Engineer: The target is glutamyl-tRNA synthetase from Bacillales: MGTQINCALSKEMSYAGEIVPLSEMFFKEMPALGEEEQQVINGEQVPELMTHLFSKLEALEPFEAAEIKKTIKEVQKETGIKGKQLFMPIRVAVTGQMHGPELPNTIEVLGKEKVLNRLKQYK

The starting nanobody, numbered sequentially like the target, is: QVQLVESGGGLVQAGGSLRLSCAASGSIDDFNILGWYRQAPGKQRELVAAINSTGSTNYADSVKGRFTISRDNAKNTVYLQMNSLKPGDTAVYYCNLKQFTRGSVSSYWGQGTQVTVSS

Analyst: The structures and binding effects, however plausible, are all predicted rather than measured.

Engineer: If I33D/K98R/F100L were made in the binder, would binding suffer?

Analyst: Yes, predicted binding would suffer greatly. Originally, I33 in CDR1 rests against target F26 and F27. In CDR3, F100 meets target L22, while K98 has no stable partner. The variant has no reliable pose. Placing a charge against aromatic rings is a likely cause, though the edits are not separated here.

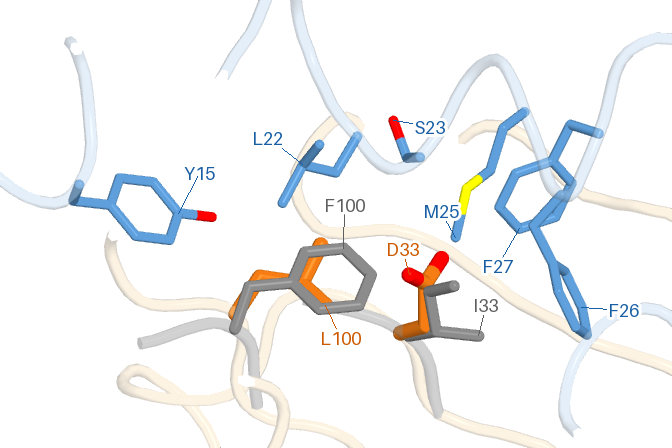
F100L and I33D overlaid on the earlier pose near target L22, F26 and F27, with old side chains gray, new ones orange and target residues blue. In every panel, a dashed line is a polar contact in that particular model; the text goes by what most predictions agree on, which may be fewer bonds.

Engineer: If we make S56R, do we lose affinity?

Analyst: No, predicted affinity is about the same. S56 in CDR2 only grazes target F27. Arginine lies against that residue, hydrogen-bonds to its backbone and forms a salt bridge with target E24. However, binder N58 loses its hydrogen bond to the target F26 backbone, perhaps cancelling the gain. We keep the starting sequence.

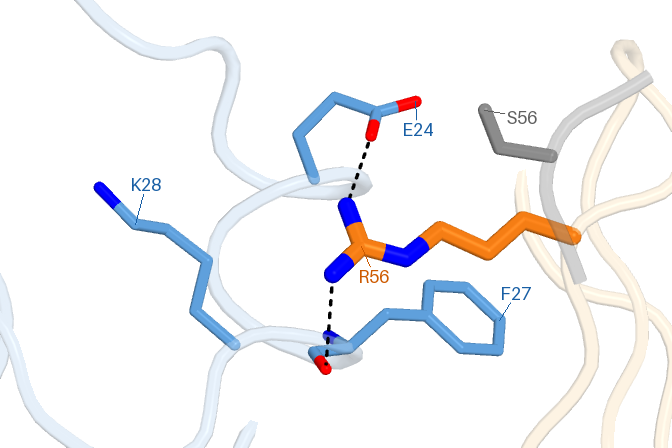
S56R beside target E24, F27 and K28.

Engineer: How does F100L alone alter recognition of the target?

Analyst: Modelled recognition is essentially unchanged. The binder shifts, and leucine keeps the contact with target L22 while reaching S23 and V109. Another hydrophobic side chain apparently serves as well as phenylalanine, but the edit is not adopted.

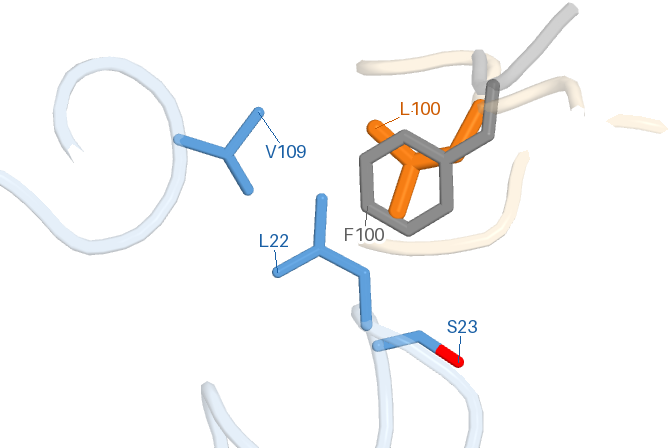
F100L near target L22, S23 and V109, with the old binder overlaid on the new pose.

Engineer: Describe how the I33E variant binds compared with the parent sequence.

Analyst: It is predicted to bind far more weakly. Isoleucine covers target F26 and F27, whereas glutamate leaves the binder without a dependable placement. Burying a carboxylate means stripping away its water, which these rings would hardly repay. That also fits the variant containing I33D.

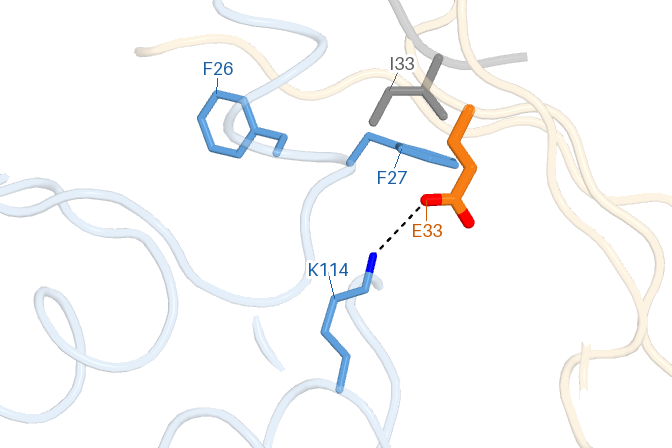
I33E near target F26, F27 and K114.

Engineer: True or false: the N32I variant binds less tightly than the parent sequence.

Analyst: True, it is expected to bind less tightly. N32 in CDR1 only brushes target S23, and with isoleucine the pose becomes uncertain. So faint a contact does not explain the loss.

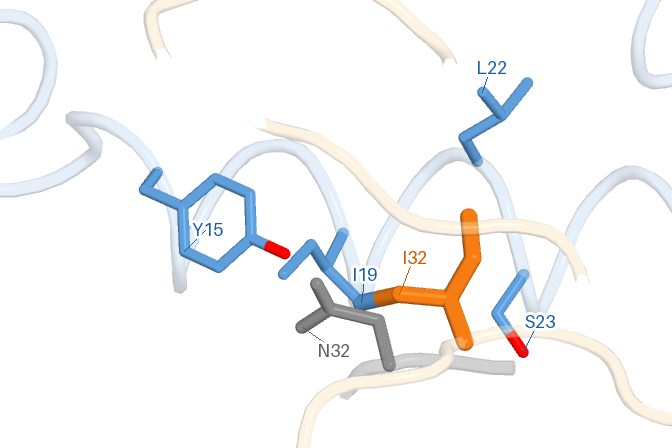
N32I near target Y15, I19, L22 and S23.

Engineer: If N52L were made, would binding suffer?

Analyst: Yes, computed binding would suffer badly. N52 in CDR2 sits against target F27, and leucine yields no trustworthy pose. Although leucine generally suits an aromatic neighbour, this site may need asparagine's polarity or flat amide shape.

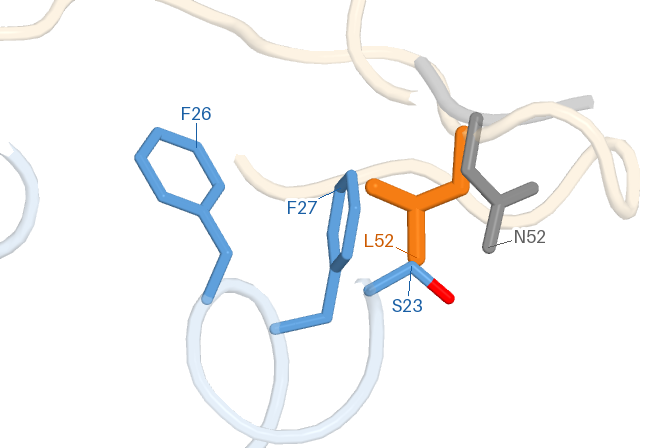
N52L overlaid on the earlier pose, near target S23, F26 and F27.

Engineer: If we make A50P, do we lose affinity?

Analyst: Yes, predicted affinity falls. A50 in CDR2 tucks against target F26 and F27, and the variant cannot be placed with confidence. Proline may crowd those rings or distort the binder's strand, since it lacks a backbone hydrogen-bond donor.

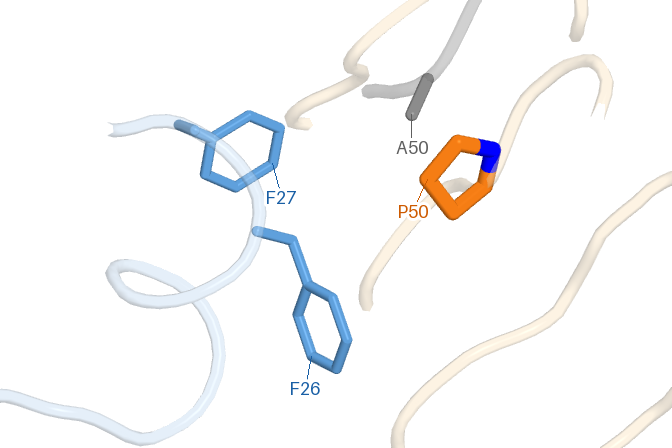
A50P beside target F26 and F27.

Engineer: How does V105A alter recognition?

Analyst: Predicted recognition improves, and this variant becomes the parent sequence. Valine in CDR3 contacts target N105, while alanine, in a shifted pose, also meets P101 and V109. Binder K98 now lies against target F26 and hydrogen-bonds to the V109 backbone, and binder F100 reaches target T106. Binder A50 and N58 lose their contacts with target F26. The smaller side chain may let CDR3 settle closer.

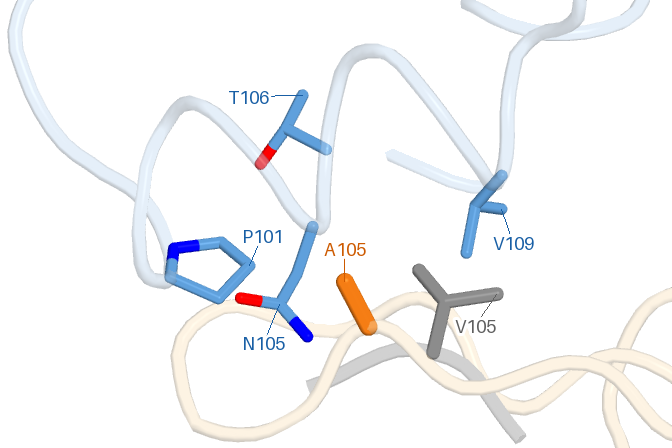
V105A among target P101, N105, T106 and V109.

Engineer: Describe how F31Q/N58E/F100Y binds compared with that parent sequence.

Analyst: It is predicted to bind more tightly, so all three edits carry forward. In CDR1, F31 has no stable contact, and Q31 merely skims target L22. In CDR2, E58 keeps asparagine's contact with target F27 and adds a salt bridge to K114. Y100 retains target L22 and T106, trading V109 and L110 for I19, M25 and P101.

The pose also moves, bringing binder I33 onto target L22, binder S107 onto target V109, and binder N52 into a hydrogen bond with target S23. The charge pairing and the repositioned ring could both help, but neither can be credited alone.

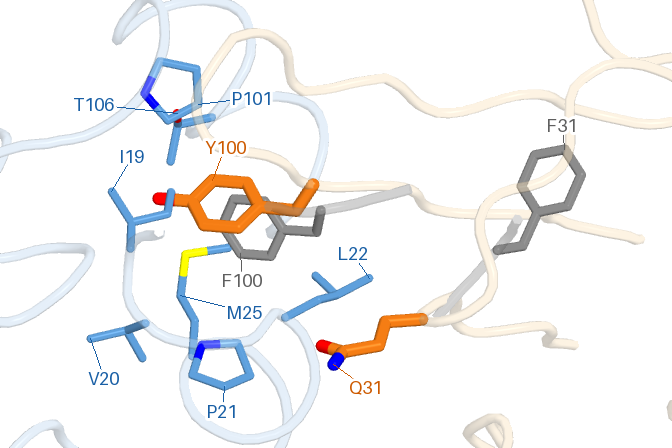
F100Y and F31Q near target I19, L22, M25, P101 and T106.

Engineer: If we make S56R on this background, do we lose affinity?

Analyst: No, we gain predicted affinity, and the edit joins the parent sequence. Serine and arginine both touch target F27, with no salt bridge this time. The gains lie elsewhere: binder A50 regains target F26, binder Y100 hydrogen-bonds to target Q97, and binder A105 regains target P101. The benefit seems indirect, and shows that a previously neutral edit can matter once its surroundings change.

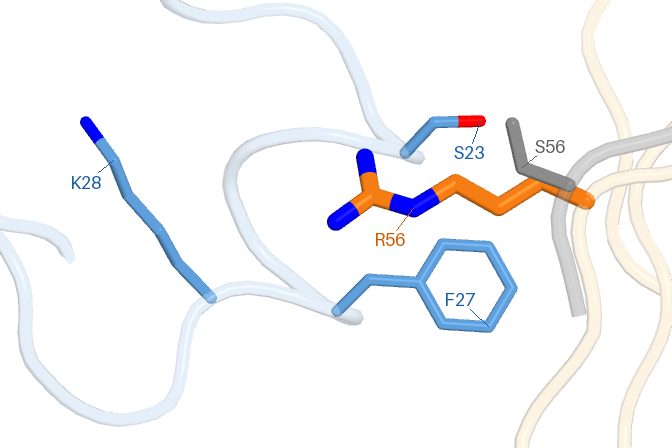
S56R near target S23, F27 and K28.

Engineer: If Y100L were made, would binding suffer?

Analyst: Yes, modelled binding would suffer. Tyrosine spans target I19, L22, M25, P101 and T106 and bonds to Q97, but leucine retains only L22. Binder A105 gains target V109, while binder S107 loses target E108. Leucine matches phenylalanine in the starting design, yet seems too short to fill the site tyrosine now occupies.

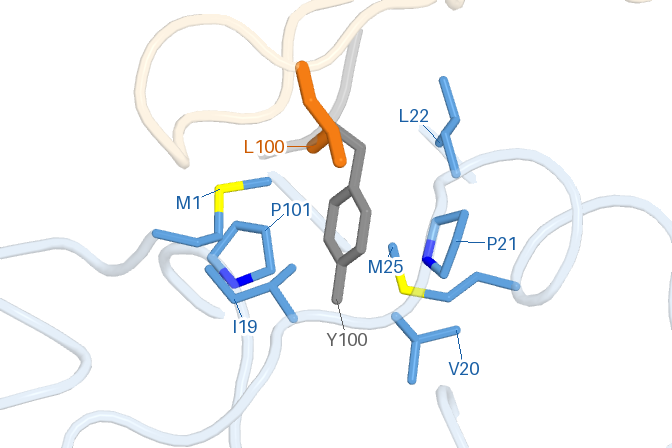
Y100L near target I19, L22, M25 and P101.

Engineer: If we make R56F/T101N/A105G, do we lose affinity?

Analyst: Yes, predicted affinity falls sharply. F56 touches target F27 as arginine does. In CDR3, N101 loses threonine's faint contact with target I19 and P101, and G105 only grazes target N105 and V109, where alanine fits against P101 and N105. Binder A50 also loses target F26, and binder Y100 its bond to target Q97. Glycine may remove useful packing and loosen the loop, but the other edits could share the blame.

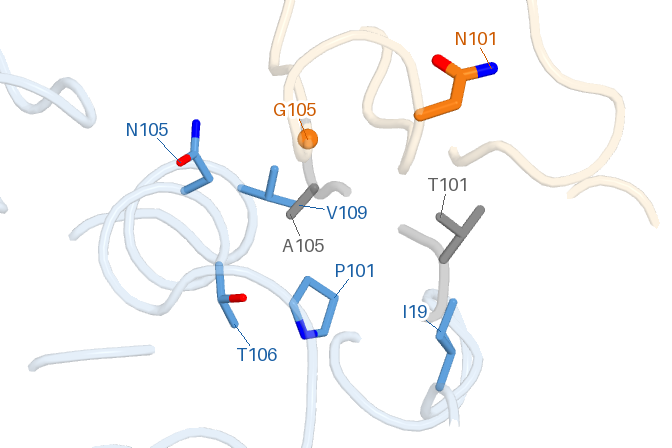
A105G and T101N near target I19, P101, N105 and V109.

Engineer: How does I33T/A105S/S107E alter recognition?

Analyst: Predicted recognition worsens greatly, and no reliable pose emerges. In the parent sequence, I33 covers target L22, F26 and F27, A105 meets target P101 and N105, and S107 in CDR3 lies against target E108 and V109. Threonine and serine put hydroxyls where nonpolar groups pack, and glutamate may repel target E108. Any of these could contribute.

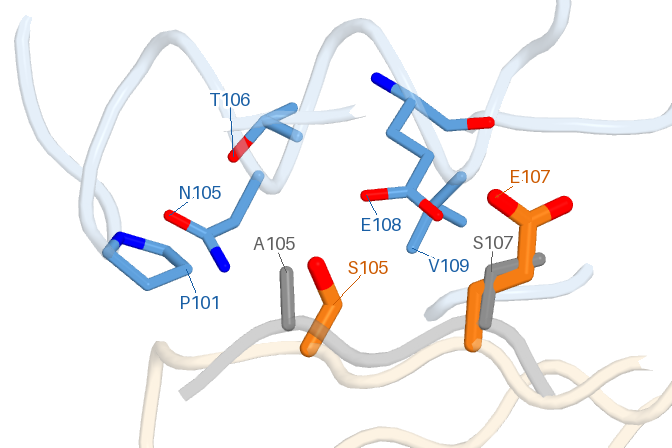
A105S and S107E overlaid on the earlier pose, near target P101, N105, E108 and V109.

Engineer: Describe how Y100H binds compared with the parent sequence.

Analyst: It is expected to bind much more weakly. Of tyrosine's target partners, histidine keeps only L22. Binder A105 trades target P101 for V109, and binder S107 loses target E108. An aromatic ring alone seems insufficient. Histidine is smaller than tyrosine and more polar than leucine, which may explain its poor fit in this largely hydrophobic site.

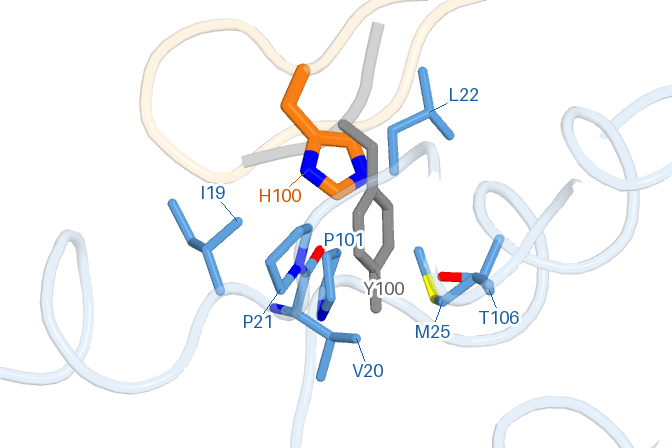
Y100H near target I19, L22, M25, P101 and T106.

Engineer: True or false: the K98F variant binds less tightly than the parent sequence.

Analyst: True, far less tightly in the prediction. Lysine runs along target F26 and V109 and hydrogen-bonds to the V109 backbone. Phenylalanine cannot make that bond, and meets target L22, P101, T106 and V109 in a shifted pose. In the binder's framework, Y37 gains a bond to the target V109 backbone and L47 reaches target F26. However, binder Y100 loses target I19, M25 and Q97 while picking up G100. The new ring may compete for tyrosine's site.

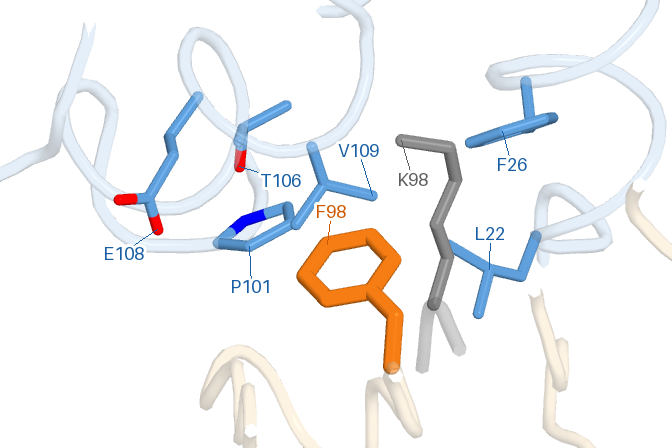
K98F near target L22, F26, P101, T106 and V109.

Engineer: Which design comes out best overall?

Analyst: F31Q/S56R/N58E/F100Y/V105A, which has a confidently modelled interface and is predicted to bind far better than the start: QVQLVESGGGLVQAGGSLRLSCAASGSIDDQNILGWYRQAPGKQRELVAAINSTGRTEYADSVKGRFTISRDNAKNTVYLQMNSLKPGDTAVYYCNLKQYTRGSASSYWGQGTQVTVSS

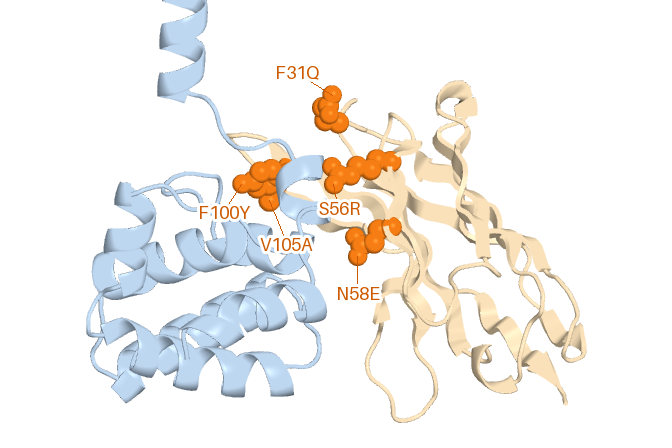
The final complex, with the target pale blue, the binder pale orange and the edited side chains as orange spheres.

Engineer: What does this target want from a binder?

Analyst: The predictions favor covering target L22, F26 and F27 with hydrophobic I33, supported by small A50. Around that patch, they favor binder N52 bonding to target S23, and binder R56 against target F27. Binder E58 pairs with target K114, though its separate value is untested.

In CDR3, they favor Y100 filling the site around target I19, M25 and P101 while bonding to Q97, lysine at 98 reaching the target V109 backbone, and compact alanine at 105.

They argue against negative charge at binder position 33, isoleucine at 32, proline at 50, leucine at 52, phenylalanine at 98, and replacing Y100 with leucine or histidine. Glycine or serine at 105 and glutamate at 107 also look risky, although that evidence comes only from combined edits.